# Shaping a minibinder against a plasmid stabilization protein

The target is a plasmid stabilization system family protein from Desulfovibrionaceae, or possibly one domain of it.

Target sequence: MSNRRVRWLRLALRDMDAIMEHIAKDDAATAHEVASRILQACNTLSHSSERGRAGRVPGTRELVMVALPYIVAYRVVRDEVHILRVLHHRMQRSS

The binding site spans a helical surface and a neighboring strand. The target's W8, L13, M16, M20 and L39 form a hydrophobic patch, with charged and polar residues such as R10, R14, D17, E21 and H32 around it.

The binder is an 86-residue helical miniprotein that meets this site mainly through its third and fourth helices.

Starting sequence: MVKDKIDEIVETSKTKEEAIKKGNELAEELLKIPDKKLAFLAYGLLFLGLYVKMDKKGLVSLEDMEEVSKGFQDFYAEGDKILANQ

Modelled complex:
Amino acid sequence: MSNRRVRWLRLALRDMDAIMEHIAKDDAATAHEVASRILQACNTLSHSSERGRAGRVPGTRELVMVALPYIVAYRVVRDEVHILRVLHHRMQRSS
Amino acid sequence: MVKDKIDEIVETSKTKEEAIKKGNELAEELLKIPDKKLAFLAYGLLFLGLYVKMDKKGLVSLEDMEEVSKGFQDFYAEGDKILANQ
């Protein structure tokens, strides 16, 4: 069975670090749980890469987290899924 | 705070190797915390935060960050098992 490799790109790693740092100020266990849920959802893209909706940028897709206020922007490149960004959904609404 | 110590490590290090050495020393201290759940969480924050900060300062290569991507995924998969059994 072939699976696409999931790669976290530089900006997505920065996004995750910022998210974890912010949450960990109040509750480190919650920060880990949020990171784990996002990672688990991203790992499903290895075998279900069309799961997300079409992204705003051509060639990208977005995985909308159900229980969390985050959207994962990604793209599929050959045998890989590149995690591009992890965005807080609520911030776009309040602008 | 782990973030404050990461900032200190990166600001006082001239090379990747120096920063990693100091980071490993901090990691060893974090793993002595008796609460395994807390220790694991603190170590995860150190791992990701250290490499992100080093990347911002130009101490690591793109290839280094690709290895971080793999390690980051493996770390949280293992942490899920530990926390689920807590």
């Amino acid at each position: 069975m072939s699976n696409r490799r999931v790669r976290w790109l530089r900006l997505a790693l920065r996004d995750m670090d910022a998210i974890m740092e912010h949450i960990a100020k109040d509750d480190a266990a919650t920060a880990h749980e949020v990171a784990s849920r996002i990672l688990q959802a991203c790992n499903t893209l290895s075998h279900s890469s069309e799961r997300g909706r079409a992204g705003r940028v051509p060639g990208t897709r977005e995985l909308v987290m159900v229980a969390l206020p985050y959207i994962v922007a990604y793209r599929v490149v050959r045998d890989e899924v590149h995690i591009l960004r992890v965005l807080h959904h609520r911030m776009q609404r309040s602008s | 705070m782990v973030k404050d110590k990461i900032d200190e490590i990166v600001e006082t290090s001239k090379t990747k190797e120096e920063a990693i050495k100091k980071g490993n020393e901090l990691a060893e201290e974090l793993l002595k915390i008796p609460d395994k759940k807390l220790a694991f969480l603190a170590y995860g924050l150190l791992f990701l935060g250290l490499y992100v900060k080093m990347d911002k300062k130009g101490l690591v290569s793109l290839e280094d960050m690709e290895e971080v991507s793999k390690g980051f995924q493996d770390f949280y998969a293992e942490g899920d098992k530990i926390l689920a059994n807590q």

Every structure and outcome here is a model's prediction, not an experimental result. Each variant makes one substitution in the binder and is compared with the best design so far.

## The hydrophobic patch and the strand beside it

L48A shortens a leucine on binder helix 3 that rests against the target's L13, M16 and D17. Its predicted effect on binding, judged against the starting design, is a large reduction. The variant cannot be placed reliably on the target, so there are no new contacts to inspect. Alanine probably leaves a hollow where leucine covered hydrophobic surface. L48 stays.

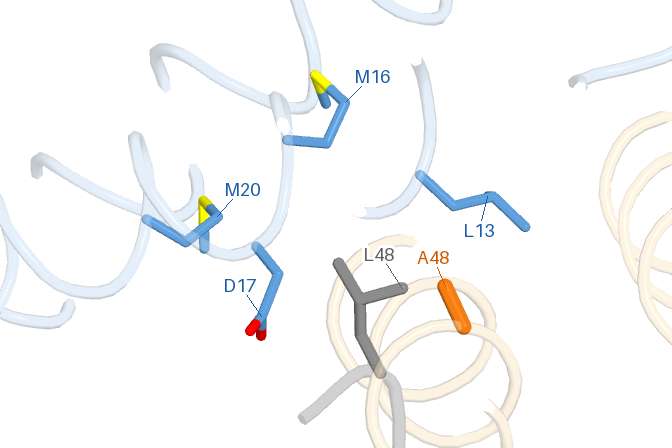
L48A beside target L13, M16, D17 and M20, with the old side chain in gray, the new one in orange and target residues in blue. Here and below, any dashes link polar atoms that lie close in one sampled model; the text counts only contacts that most of the models share.

Q73K replaces a helix 4 glutamine that hydrogen-bonds to the backbone of target V6 and leans on W8. Also built from the starting design, this variant is predicted to be the weaker binder. Its position on the target is uncertain too. A glutamine amide can both donate and accept hydrogen bonds, which may suit an exposed strand better than lysine's charged tip. Q73 is kept.

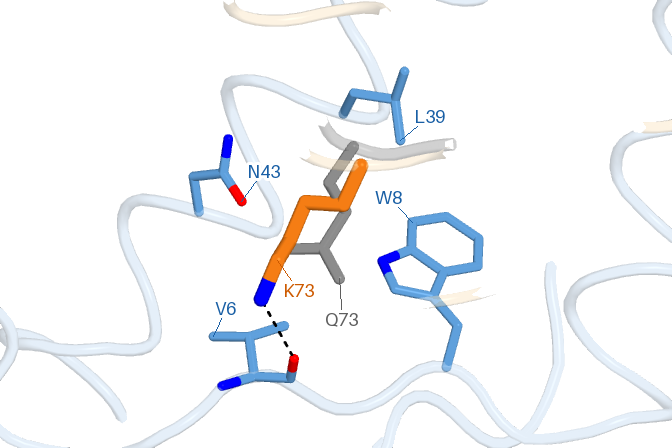
Q73K with target V6, W8, L39 and N43.

## The alanine-rich rim

L41A trims a helix 3 leucine that contacts the target's A28, A29 and H32. Predicted binding improves greatly over the starting design. A41 still meets A28 and H32, and binder Y76 gains contact with target S36, while binder D55 and L83 stop packing against R10 and H32, respectively. A smaller side chain may let the helices settle more comfortably together. L41A is carried forward.

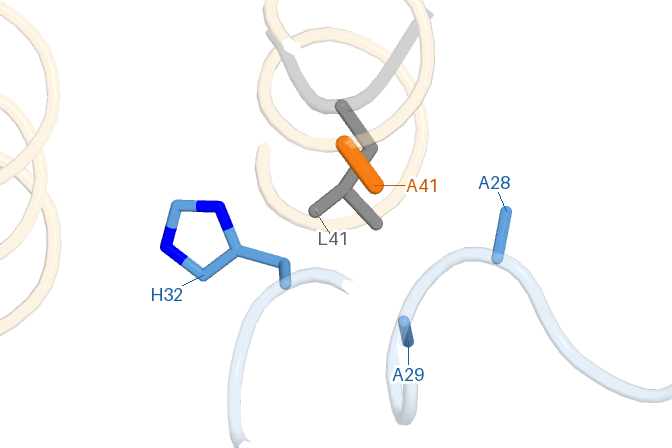
L41A facing target A28, A29 and H32.

K3Y puts an aromatic ring on helix 1, where lysine lies against target E21. The model suggests a looser binder than the best design so far. Y3 touches both E21 and A24, and binder K53 forms salt bridges with target D17 and E21. These added contacts do not explain the decline, though a positive charge may be preferable near E21. K3 remains.

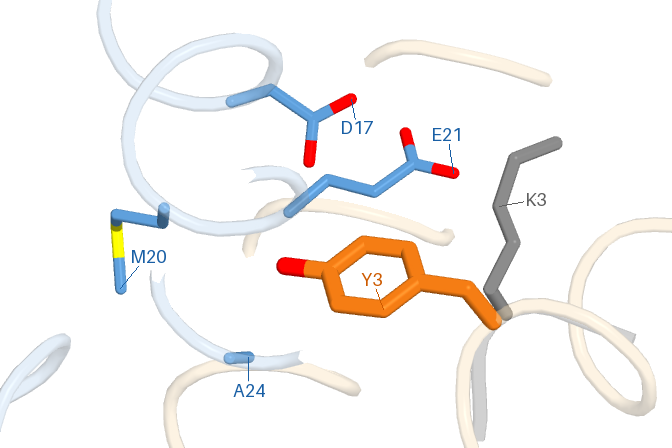
K3Y near target D17, M20, E21 and A24.

## Aromatic and charged contacts around the patch

Y76F removes the hydroxyl from a helix 4 tyrosine nestled among the target's H32, A35, S36 and L39. Judged against the best design so far, the computed effect is a large reduction in binding. F76 keeps those neighbors and adds M20, and binder D55 again packs against target R10. Nothing in these contacts accounts for so large a loss. The tyrosine is retained.

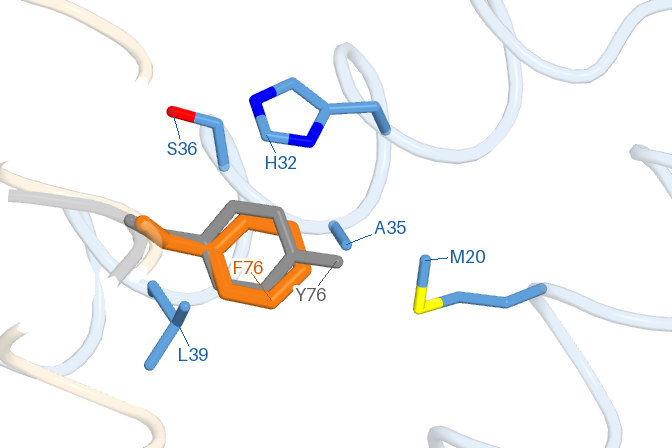
Y76F among target M20, H32, A35, S36 and L39.

D55N neutralizes a helix 3 aspartate that forms salt bridges with target R10 and R14. Built from the best design so far, this variant is predicted to be a much weaker binder. N55 rests against R10 without the salt bridges, and binder Y76 loses contact with target S36. Since asparagine is nearly the same shape as aspartate, the missing charge is the likely cause. D55 stays.

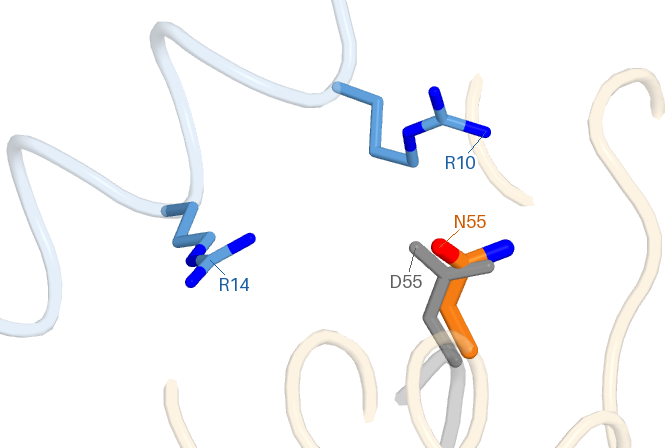
D55N opposite target R10 and R14.

V68W enlarges a helix 4 valine that only grazes target L13. Modelled binding deteriorates sharply versus the best design so far. The tryptophan finds no lasting contact with the target, although binder D55 gains packing against R10. The bulky ring may disturb the binder's own helix packing while offering the target nothing. The substitution is dropped.

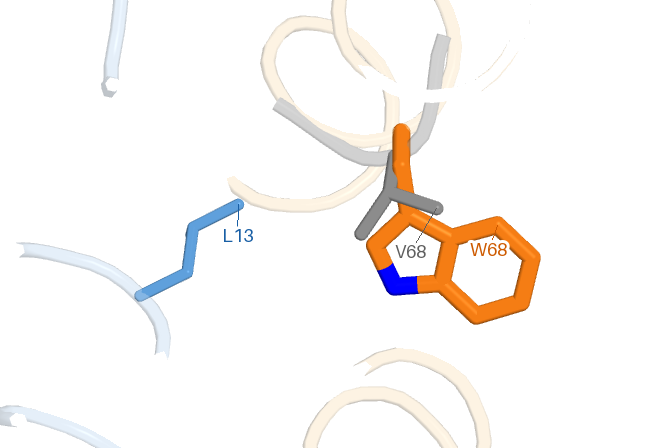
V68W near target L13.

## Helix 3 over M20 and A24

L45V shortens a binder leucine that covers the target's M20 and A24. The prediction is a far looser binder than the best design so far. V45 only just reaches the same residues. Valine is still hydrophobic, but it is shorter and less comfortable in a helix, and either property could contribute. L45 is kept.

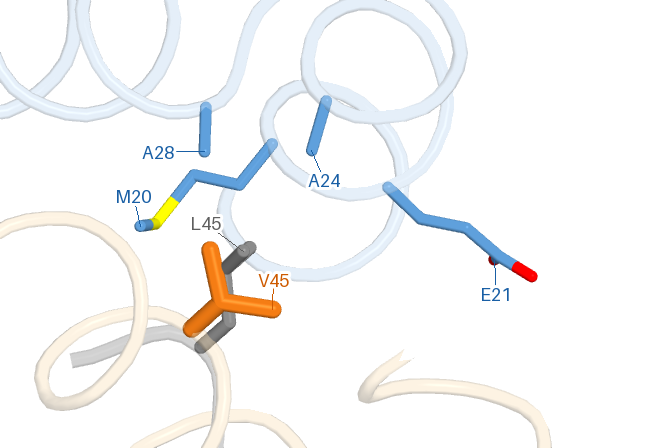
L45V with target M20, E21, A24 and A28.

L45K exchanges that same leucine over M20 and A24 for a long, charged side chain. The predicted effect on binding, against the best design so far, is a reduction. K45 makes a salt bridge with target D17 and lies along E21. Both valine and lysine give up close packing on M20 and A24, which suggests that this packing is worth more than the new charge pair. Leucine stays again.

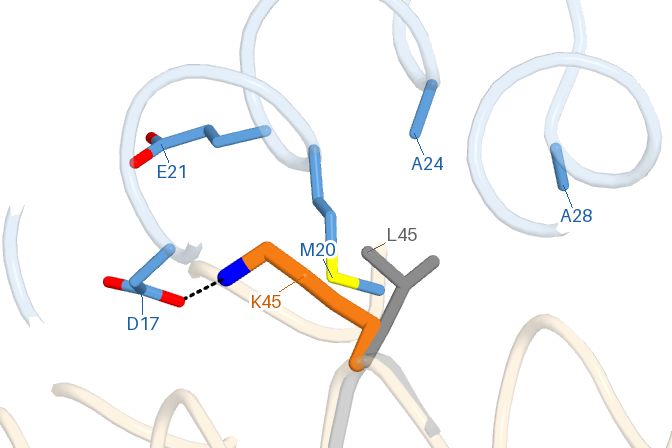
L45K with target D17, M20, E21, A24 and A28.

## Helix 4 opposite R10

L62E places an acid where a binder leucine lies against target R10. Built from the best design so far, this variant is predicted to be the stronger binder. E62 forms a salt bridge with R10, which also gains a hydrogen bond to the backbone of binder V60. Binder Y51 takes over a contact with target L13 from V52. Pairing the arginine's charge probably serves better than covering it with leucine. L62E joins L41A.

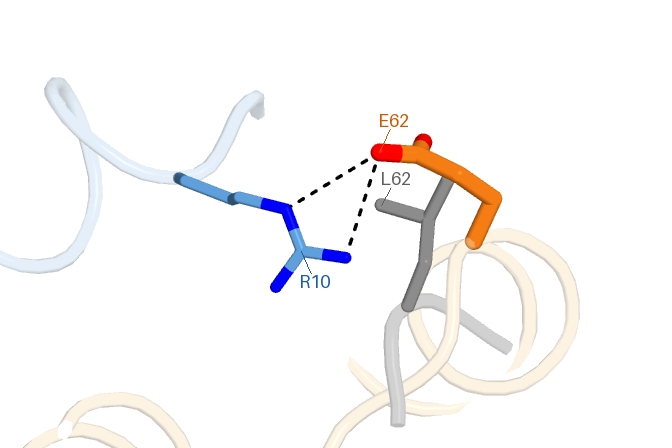
L62E beside target R10.

E62D shortens the glutamate now paired with target R10 by one carbon. Predicted binding holds steady versus the best design so far. D62 makes the same salt bridge, so charge appears to matter more than reach here, perhaps because arginine is flexible enough to meet either acid. The design keeps E62.

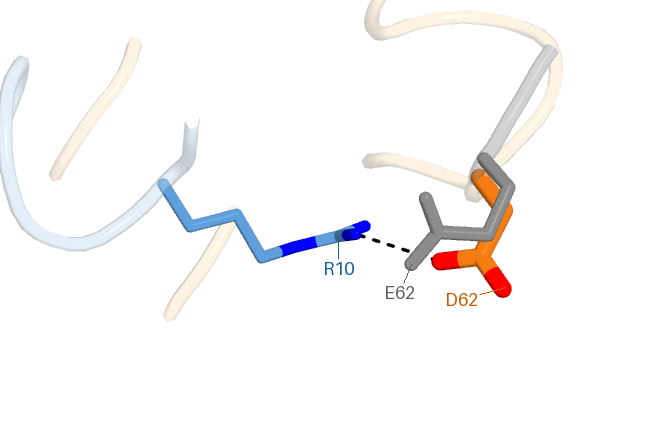
E62D beside target R10.

## From H32 across the hydrophobic patch

G44V adds a side chain to a helix 3 glycine that has no consistent contact with the target. The result is expected to bind far more loosely than the best design so far. V44 reaches target M20, but binder F75 loses its contact with H32. The valine may act as a wedge in a space that needs to stay open. G44 remains.

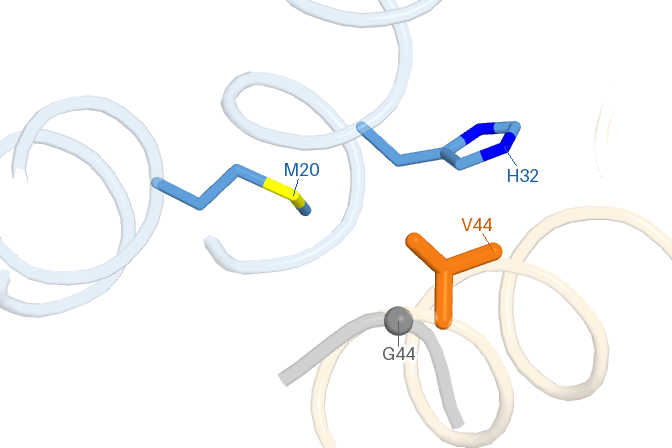
G44V with target M20 and H32.

F75Q swaps the helix 4 ring that leans on target H32 for a polar amide. Against the best design so far, the computed effect is a reduction in binding. Q75 makes no persistent target contact. Binder Y51, V60 and Q73 lose contacts with L13, R10 and V6, respectively, while V52 gains packing on L13 and D55 on R10. Losing the ring plausibly shifts how the whole binder sits. F75 is retained.

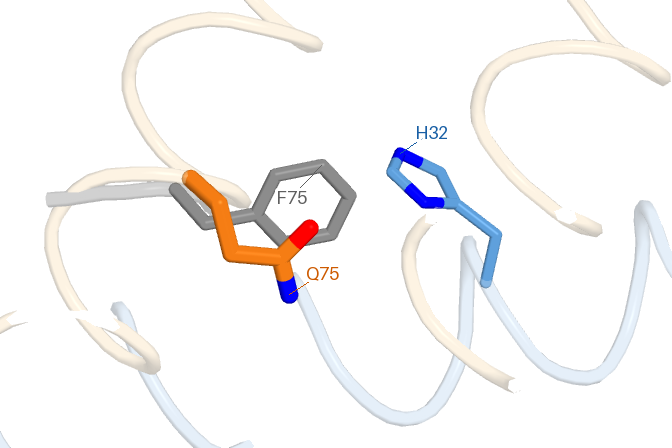
F75Q next to target H32.

F72S removes a helix 4 ring seated among the target's W8, L13, M16 and L39. Made from the best design so far, this variant is predicted to be much the weaker binder. S72 merely brushes L39. Target R10 also loses its salt bridge to E62, which now just rests against it, and its hydrogen bond to V60, while binder Y51 leaves L13. Serine is probably too small and polar to fill the pocket. F72 stays.

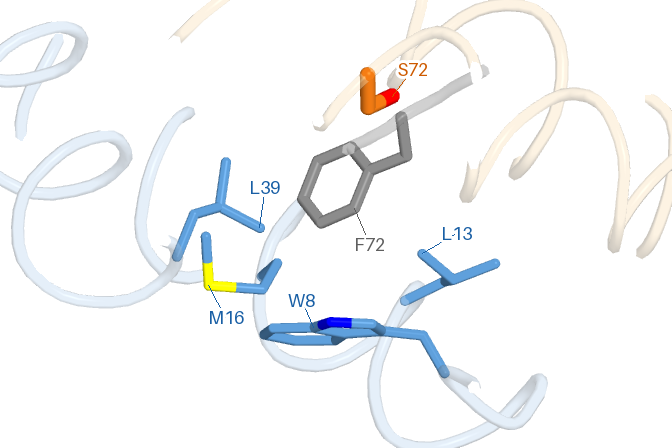
F72S among target W8, L13, M16 and L39.

Y76F is now made in the design carrying L62E, where the tyrosine still contacts target H32, A35, S36 and L39. The model puts it roughly on par with the best design so far. F76 keeps all those contacts. The same substitution fared far worse before L62E, so the hydroxyl's value may depend on the rest of the binder, though the contacts do not show why. Y76 is kept.

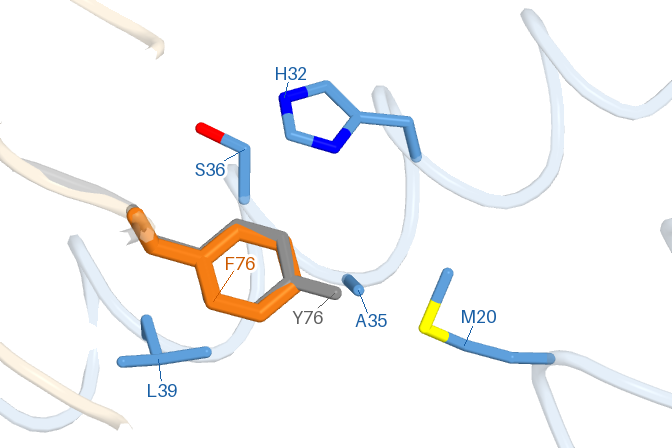
Y76F with target M20, H32, A35, S36 and L39.

## The loop beside R10

V60Y changes a binder loop residue whose backbone hydrogen-bonds to target R10. The predicted effect on binding, judged against the best design so far, is a reduction. Y60 preserves that bond, leaving the result unexplained by contacts. The larger side chain may simply fit the loop less well. V60 remains.

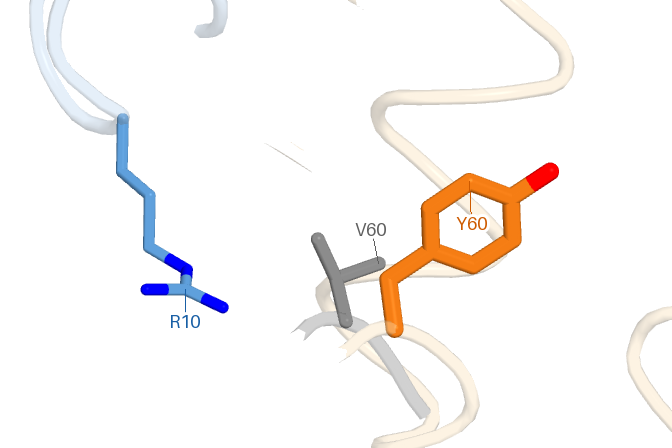
V60Y near target R10.

## Around H32

G79S adds a small polar side chain on helix 4, where glycine makes no regular contact with the target. Built from the best design so far, the variant is predicted to be the stronger binder. S79 hydrogen-bonds to target H32. Elsewhere, binder V52 replaces Y51 against L13, and the V60 backbone bond to R10 is lost. The new hydrogen bond is a likely reason for the gain, and replacing glycine may also steady the helix. G79S is carried forward.

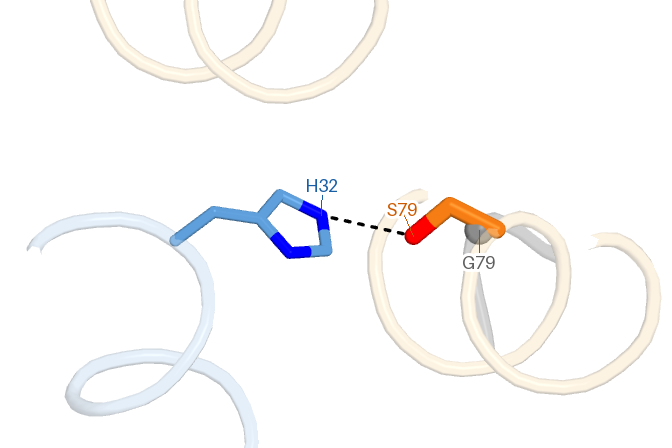
G79S beside target H32.

A41Q lengthens the binder alanine that sits against target A28 and H32. Computed binding deteriorates versus the best design so far. Q41 also reaches A29, as leucine did, but binder K37 loses its contact there. Binder Q73 stops packing against V6, and D80 loses a hydrogen bond to target Q40. With both leucine and glutamine faring worse than alanine, size looks like the problem. A41 stays.

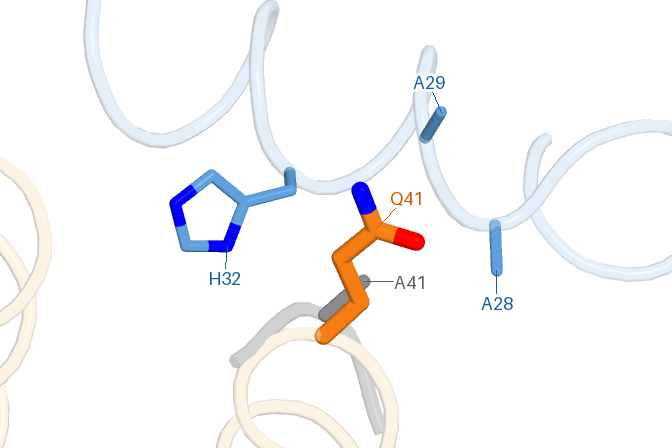
A41Q facing target A28, A29 and H32.

## The pocket beside W8

F72P puts proline in place of the binder ring that contacts target W8, L13, M16 and L39. The prediction is a far looser binder than the best design so far. No reliable bound arrangement emerges. Like serine, proline probably leaves the pocket unfilled, and it may also kink helix 4. F72 is kept.

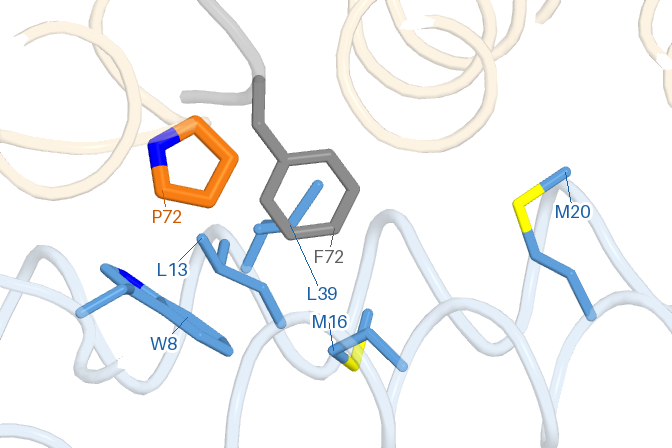
F72P with target W8, L13, M16, M20 and L39.

## The whole interface

The best design overall is L41A+L62E+G79S. It is predicted to bind far better than the starting design, and its interface is modelled with confidence.

Final sequence: MVKDKIDEIVETSKTKEEAIKKGNELAEELLKIPDKKLAFAAYGLLFLGLYVKMDKKGLVSEEDMEEVSKGFQDFYAESDKILANQ

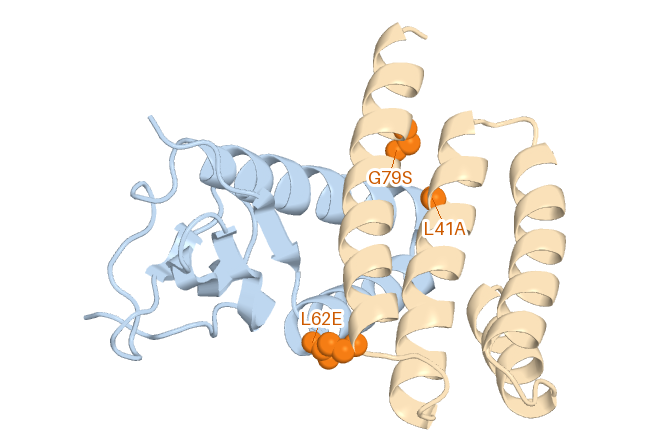
The final complex, with the target in pale blue, the binder in pale orange and the side chains changed by L41A+L62E+G79S as orange spheres.

## What this target wants from a binder

The predictions favor a well-filled hydrophobic center. Binder F72 occupies the pocket formed by target W8, L13, M16 and L39, L48 covers L13 and M16, and L45 reaches M20 and A24. Nearby, they favor aromatic rings at binder positions 75 and 76, with tyrosine the safer choice at 76.

Around that center, the predictions favor matched polar partners. Binder D55 pairs with target R10 and R14, and either acid at position 62 pairs with R10. Binder Q73 hydrogen-bonds to the strand backbone at V6, and S79 to H32. Where room appears limited, small residues do best: alanine at binder position 41 and glycine at 44.

The changes to avoid, according to these predictions, are shrinking the central hydrophobic side chains or making them polar, neutralizing D55, putting lysine at 73, and adding bulk at binder positions 3, 41, 44, 60 or 68. Several variants touch more of the target and still fare worse, so each side chain needs the size and chemistry that suit its particular spot.